# A nanobody interface on a putative quinol monooxygenase from Klebsiella

The surface covered by the binder combined a helical stretch, an adjoining loop and part of a β-sheet on the target, a putative quinol monooxygenase from Klebsiella. The binder was a nanobody of 121 residues. All structures and binding changes described here were computed, and none was measured in the laboratory.

Target sequence: MNINIVVFIYPEESFFDEMIFLFKKLKHQTDKEDGCLQFDVYLHEEKFILIEKWENQQSIDTHMSKDYTQNFIGDTKPHIIKTEVYRLKGL

Starting binder: QVQLVESGGGLVQAGGSLRLSCAASGFSISNYWSYWYRQAPGKEREWVAAINGGNGSTRYADSVKGRFTISRDNAKNTVYLQMNSLKPEDTAVYYCNVSTWSGVDPGPDYWGQGTQVTVSA

Structure prediction before any mutation:
């Protein structure tokens, strides 16, 4: 069963433009992953919203093991105020 | 039970060196990024350095680049910060931080209690 996720990321104001650049790179690489069915990044006010769909948990674990995912985390975490992640149930 | 314990702080003259340690228990640092932050009196906490426990990739704040080196020893489950060419401006409480996650969820951030570094002119 596919896994649907929404992520909210609240960066420091001064890092917002760099975050846009880094998300574009992450999306470009993530879209190529076999188990990635959807990886869309949106802006709303001063936060980023990720809409993700994955084939299964192994696909997510694989994504998390990628060097580009880990580089994104290392580059961004010091500049993020808050992250919220929600696993969604379809109705 | 997850715990991070910093050690190695102290008083040192400008130009000197110190090595901080952050011993982790209750999880493996090899799976996560580990971070050093510092907070000087009257200032906001600032990021200093980061290391990926798996592949060893490092990141540094501009203010410490070339002087500080972050490293880890996965067998000892410990992160280190080698601080060389210390300046009075480096005086702060230094905190170890690990961001964890479980599957898709970012897990809790774990913080140590801090270790004081004082650099005299």
């Amino acid at each position: 069963m596919n896994i649907n996720i929404v992520v909210f990321i609240y960066p420091e104001e001064s890092f917002f433009d760099e975050m846009i650049f880094l998300f574009k790179k992450l999306k470009h690489q993530t879209d190529k992953e076999d188990g990635c069915l959807q990886f869309d990044v949106y802006l709303h006010e001063e936060k980023f919203i990720l809409i993700e769909k994955w084939e299964n948990q192994q696909s997510i674990d694989t994504h998390m093991s990628k060097d580009y995912t880990q580089n994104f985390i290392g580059d961004t975490k010091p500049h993020i105020i808050k992250t919220e992640v929600y696993r969604l149930k379809g109705l | 039970q997850v715990q991070l314990v910093e050690s190695g702080g102290g008083l040192v003259q400008a130009g000197g060196s110190l090595r901080l340690s952050c011993a982790a228990s209750g999880f493996s640092i090899s799976n996560y990024w580990s971070y050093w932050y510092r907070q000087a009196p009257g200032k906001e906490r600032e990021w200093v350095a980061a290391i990926n426990g798996g592949n060893g990739s490092t990141r540094y704040a501009d203010s410490v680049k070339g002087r500080f080196t972050i490293s880890r020893d996965n067998a000892k489950n410990t992160v280190y910060l080698q601080m060389n060419s210390l300046k009075p401006e480096d005086t702060a409480v230094y905190y170890c931080n690990v961001s964890t996650w479980s599957g898709v969820d970012p897990g809790p951030d774990y913080w140590g209690q801090g270790t004081q570094v004082t650099v005299s002119a």

Residues are numbered sequentially along each chain, without an antibody numbering scheme. In the starting model, the binder's CDR1 and CDR2 loops lay along the target from Asp67 to Pro78, while CDR3 reached toward the sheet. Each design was made from the running best and compared with it.

## The helical face and its edges

The first design combined isoleucine in place of the binder's Tyr35 with tyrosine in place of Ser57. Per the model, the pair probably lowered affinity sharply. Tyr35 had rested against the target's Lys77 and Pro78, whereas Ser57, in CDR2, had only grazed Asn71. The variant could not be placed reliably on the target, so the effects of removing one ring and adding another could not be separated.

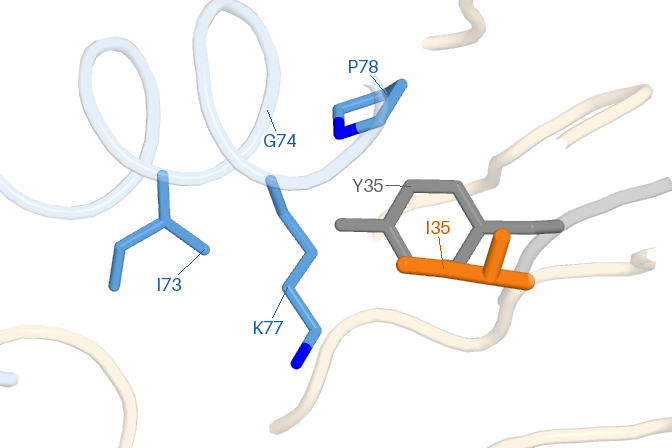
Isoleucine in place of Tyr35 near the target's Lys77 and Pro78, with the old side chain gray, the new one orange and target residues blue. Here and below, any dashes link polar atoms that lie close in one sampled model; some don't hold up in repeat predictions, and the text doesn't count them.

The next design carried aspartate in place of Tyr35. Its predicted affinity was greatly diminished versus the running best, and no dependable binding position emerged. Although a carboxylate might in principle pair with the target's Lys77, the result suggested that this site needed a broad surface against the lysine's hydrocarbon chain and the Pro78 ring.

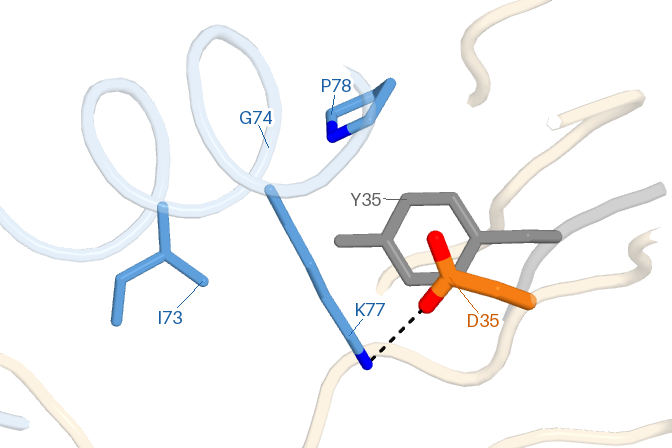
Aspartate in place of Tyr35, shown with the target's Ile73, Gly74, Lys77 and Pro78.

Tyrosine in place of the binder's Arg59, together with arginine in place of Pro106, was predicted to weaken binding severely. Arg59 had formed a hydrogen bond to the target's Asn71 and a salt bridge with Asp75, and Pro106 had leaned on Val85 in the sheet. The modelled arrangement was too uncertain to yield new contacts. Tyrosine cannot supply the salt bridge, but either edit could have been responsible.

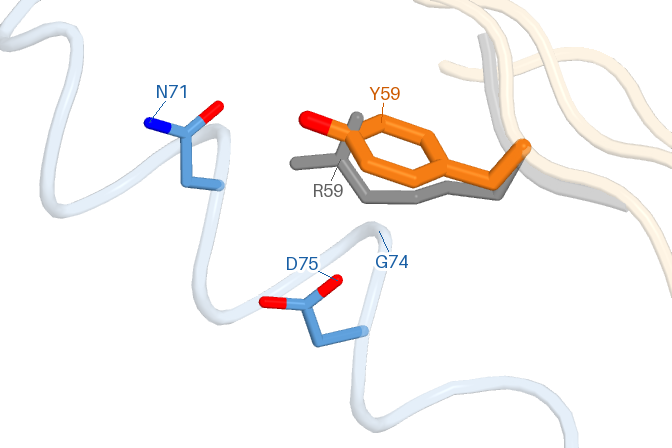
Tyrosine in place of Arg59, with the variant laid onto the earlier pose beside the target's Asn71, Gly74 and Asp75.

Another design paired phenylalanine in place of the binder's Trp33 with threonine in place of Val104. According to the model, this probably reduced affinity by a wide margin. Trp33 had covered the target's Gln70, Ile73 and Gly74 and hydrogen-bonded to Gln70, including its backbone. Val104 had sat against Ile5, Ile60 and Arg87. One edit removed a hydrogen-bond donor and the other put a hydroxyl in a largely nonpolar setting, but without a trustworthy complex neither could be singled out.

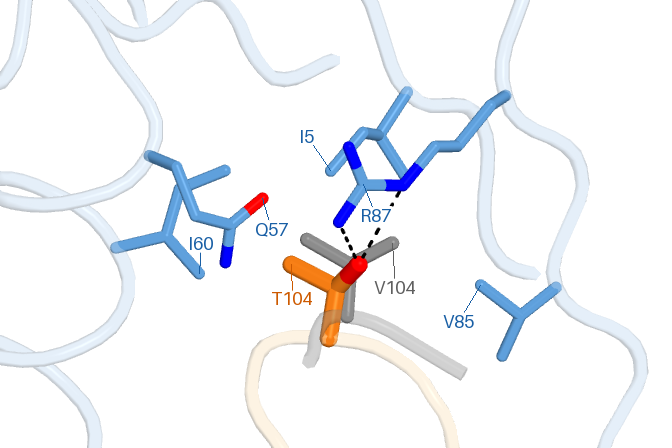
Threonine in place of Val104, shown with the target's Ile5, Ile60, Val85 and Arg87.

## The flank of CDR3

With glutamate in place of the binder's Pro108, predicted affinity improved over the running best. Neither residue made lasting contact with the target, so direct interactions did not explain the gain. Elsewhere in CDR3, Trp101 gained contact with the target's Ile9 and Thr83, and Ser99 exchanged its hydrogen bond to Lys77 for packing against it. Releasing proline's backbone constraint may have let the loop settle differently. This design became the running best.

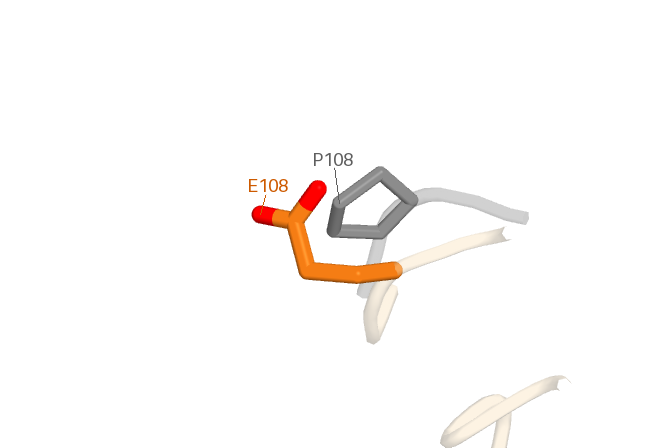
Glutamate in place of Pro108, with no target residue close enough to be drawn.

## CDR1 and CDR2 around Gln70

Serine in place of the binder's Asn52, combined with lysine in place of Arg59, weakened predicted binding drastically. In the running best, Asn52 had brushed the target's Gln70 and Arg59 had paired with Asp75. The variant had no well-defined position on the target. Since lysine retained the positive charge, arginine's reach and flat guanidinium group may have mattered, although the serine edit remained an alternative explanation.

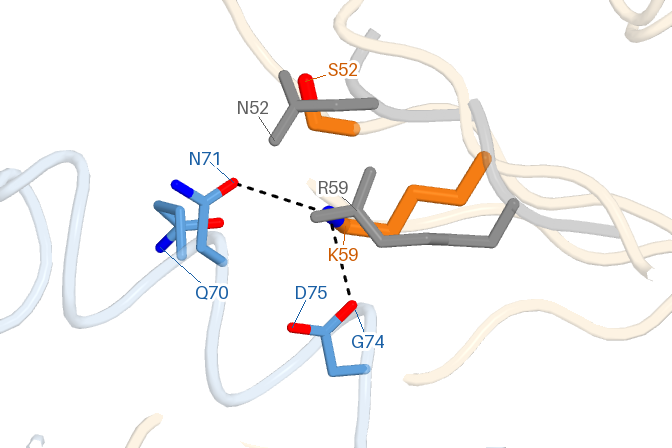
Lysine in place of Arg59 and serine in place of Asn52, shown with the target's Gln70, Asn71 and Asp75.

The following design had threonine in place of the binder's Ser28 and isoleucine in place of Trp33. The model indicated that affinity probably fell steeply, and it gave no reliable complex. Ser28 had made no consistent target contact. Isoleucine, however, offered neither the flat ring nor the hydrogen-bond donor that Trp33 had presented to the target's Gln70, making it the likelier cause.

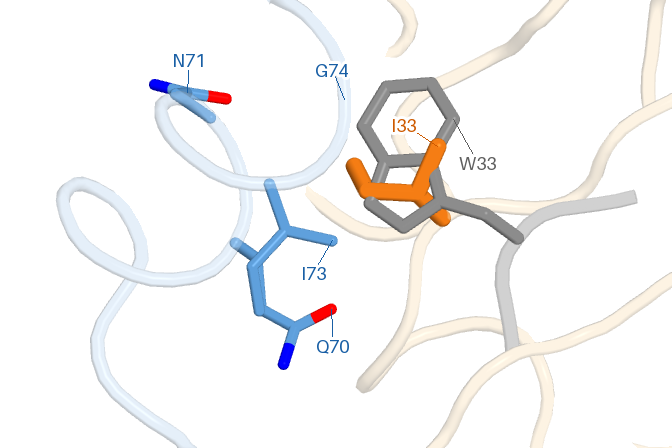
Isoleucine in place of Trp33, shown with the target's Gln70, Asn71, Ile73 and Gly74.

Threonine in place of Ser28 was then examined alone. Predicted affinity was roughly retained from the running best, with neither side chain engaging the target. This pointed to the Trp33 edit as the source of the preceding loss. The threonine was not carried forward.

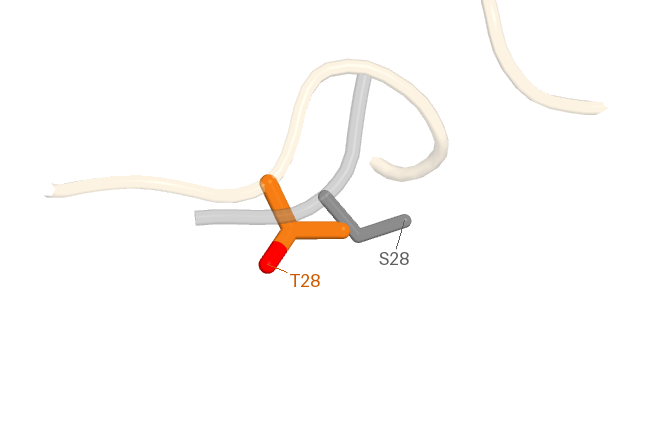
Threonine in place of Ser28, with no target residue near enough to be drawn.

Alanine in place of the binder's Trp33, with isoleucine in place of Pro106, was expected to weaken binding greatly. Alanine removed the ring that had lain across the target's Gln70, Ile73 and Gly74, while isoleucine replaced the contact partner of Val85. The model could not settle on a placement. The loss resembled those of the earlier Trp33 variants, but a contribution from position 106 could not be excluded.

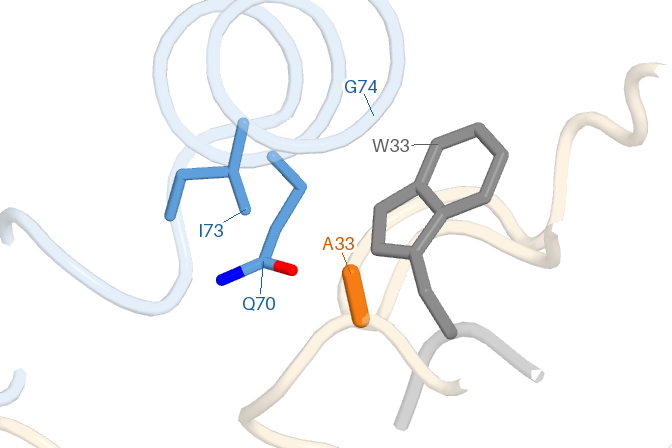
Alanine in place of Trp33, shown with the target's Gln70, Ile73 and Gly74.

## The CDR3 tip and the CDR1 aromatics

Per the model, isoleucine in place of the binder's Gly103 probably boosted affinity. Glycine had made only glancing contact with the target's Val7 and Glu52, whereas isoleucine nestled against Phe39, Leu50 and Phe72. The binder's Trp101 also gained contact with Lys77 and a hydrogen bond to Thr83, while its Asp105 lost a salt bridge with Arg87. Filling a hydrophobic pocket apparently outweighed that loss, and the edit joined Glu108 in the running best.

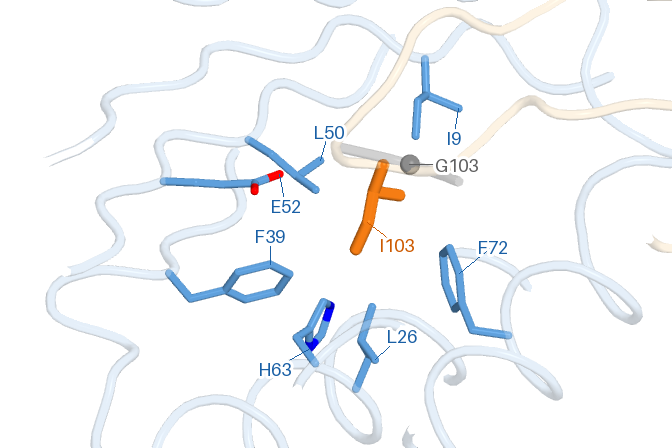
Isoleucine in place of Gly103, surrounded by target residues including Phe39, Leu50, Glu52 and Phe72.

With isoleucine in place of the binder's Tyr35, now on its own, computed affinity was diminished versus the running best. Isoleucine still touched the target's Lys77 and Pro78, and the Asp105 salt bridge with Arg87 returned, but the binder's Trp101 lost contact with Ile73. Together with the aspartate result, this suggested that hydrophobicity preserved only part of what the tyrosine ring provided. Tyr35 was kept.

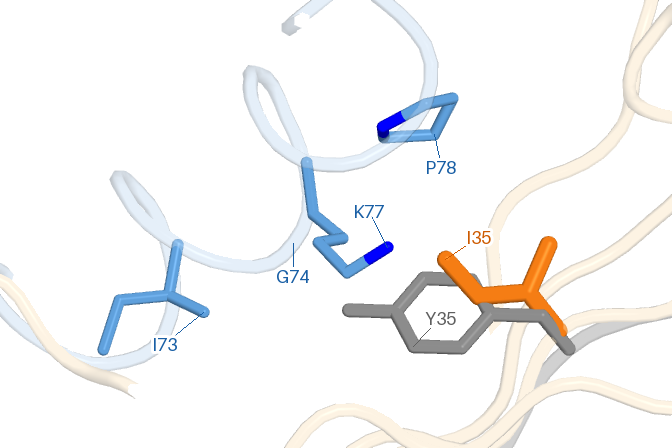
Isoleucine in place of Tyr35, shown with the target's Ile73, Gly74, Lys77 and Pro78.

Lysine in place of the binder's Ile103, alongside tyrosine in place of Pro106, was predicted to weaken binding substantially. Lysine lay against the target's Ile60, abandoning Phe39, Leu50 and Phe72, and tyrosine did not maintain the Val85 contact. The binder's Trp101 lost Ile9 and Lys77, and its Trp47 lost His79. New hydrogen bonds to Lys77 from the binder's Tyr37 and Asn97 evidently did not compensate. The cost of burying a charge could explain lysine's exit from the pocket, although the edits were not tested separately.

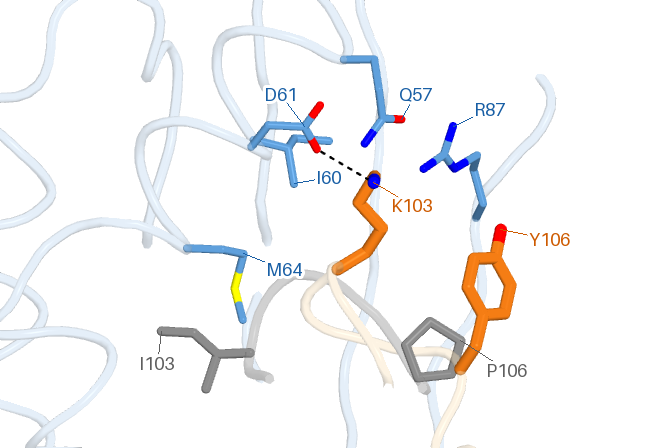
Lysine in place of Ile103 and tyrosine in place of Pro106, with the old binder laid onto the new pose near the target's Gln57, Ile60, Met64 and Arg87.

Phenylalanine in place of the binder's Trp33, as a single edit, probably lowered affinity sharply in the model's assessment. The smaller ring still covered the target's Gln70, Ile73 and Gly74 but made no hydrogen bonds to Gln70. The binder's Asn52 also lost a hydrogen bond to Gln70 and Trp47 lost His79, while Arg59 gained contact with Gly74. An aromatic surface alone thus appeared insufficient, consistent with a need for the indole NH, which every replacement tried here lacked.

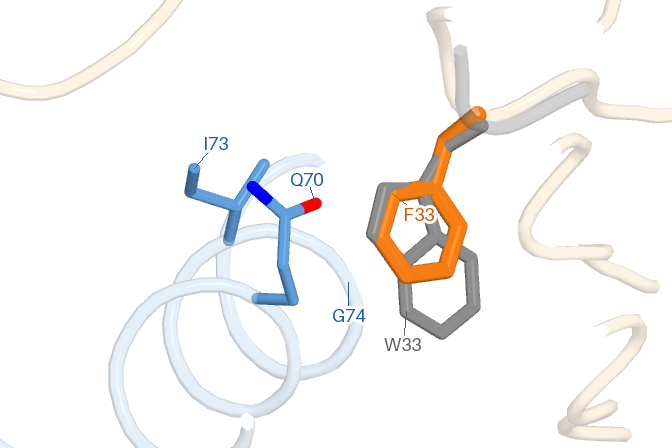
Phenylalanine in place of Trp33, shown with the target's Gln70, Ile73 and Gly74.

## CDR2 and the sheet-facing side of CDR3

With phenylalanine in place of the binder's Asn52 and methionine in place of Ile103, modelled affinity improved over the running best. Phenylalanine rested against the target's Gln70, where asparagine had formed a hydrogen bond. Methionine kept Leu50 and Phe72 and traded Phe39 for Ile73, perhaps because its flexible, unbranched chain fitted the pocket differently. Neither edit could be credited individually, and both were carried forward.

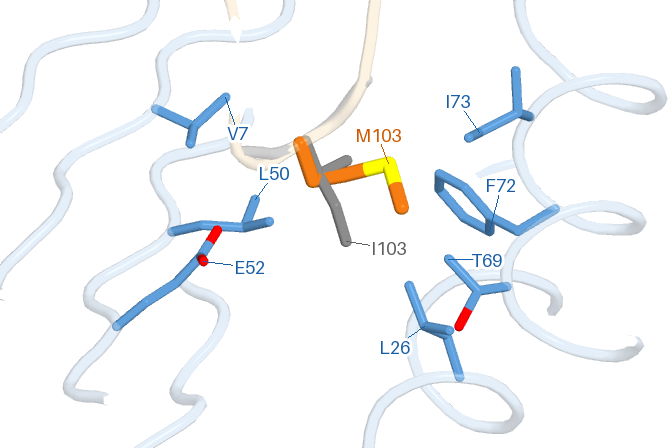
Methionine in place of Ile103, shown among target residues including Leu50, Phe72 and Ile73.

Valine in place of the binder's Asp105 weakened predicted binding considerably. Aspartate had just skimmed the target's Val85, and valine lay only loosely against Val85 and Arg87, so these contacts explained little. The binder's Trp101, however, lost Ile9, Ile73 and its hydrogen bond to Thr83. Its Asn97 and Ser99 gained hydrogen bonds to Lys77, and Val104 met His63. The edit seemed to have rearranged CDR3 at the expense of Trp101, and it was discarded.

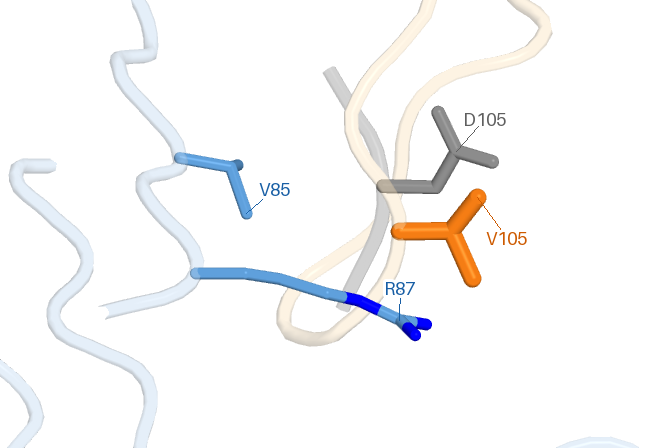
Valine in place of Asp105, shown with the target's Val85 and Arg87.

Per the model, histidine in place of the binder's Pro106 probably did not alter affinity appreciably. Proline's contact with the target's Val85 gave way to light contact with Thr83, Glu84 and Val85. Proline therefore seemed dispensable, although this did not establish that the arginine, isoleucine or tyrosine tried in paired edits was harmless. The running best kept Pro106.

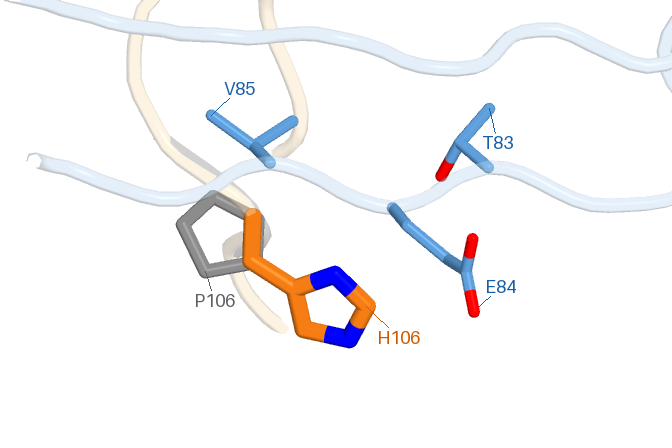
Histidine in place of Pro106, shown with the target's Thr83, Glu84 and Val85.

## The interface as a whole

The best design overall carried phenylalanine in place of Asn52, methionine in place of Gly103 and glutamate in place of Pro108. Its predicted binding was far stronger than that of the starting nanobody, and its interface was modelled with confidence.

Final binder: QVQLVESGGGLVQAGGSLRLSCAASGFSISNYWSYWYRQAPGKEREWVAAIFGGNGSTRYADSVKGRFTISRDNAKNTVYLQMNSLKPEDTAVYYCNVSTWSMVDPGEDYWGQGTQVTVSA

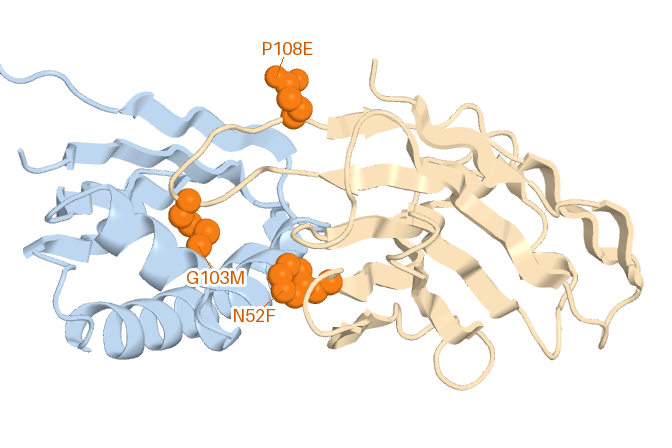
The final complex, with the target pale blue, the binder pale orange and side chains that differ from the start as orange spheres.

Along the target's helical face and adjoining loop, the predictions favored tryptophan at binder position 33, to cover and hydrogen-bond to Gln70, and tyrosine at 35, against Lys77 and Pro78. They also supported keeping Arg59 opposite Asn71 and Asp75, and accepted Phe52 beside Gln70, though both positions were edited only in pairs. The binder's Trp47, against Pro78 and His79, and Asp109, paired with Lys77, contributed contacts but went untested.

Within CDR3, the predictions favored a sizeable hydrophobic residue at 103, isoleucine or methionine, against the target's Leu50 and Phe72, with Val104 nearby on Ile5, Ile60 and Met64. They also favored Asp105 and Glu108, apparently because these helped seat Trp101 among the target's Ile9, Ile73, Lys77, Ile80 and Thr83. The edits to avoid were those that shrank the aromatics at 33 or 35, put valine at 105 or, less certainly, placed a charge at 103. Extra hydrogen bonds to the target's Lys77 did not appear to make up for displacing Trp101.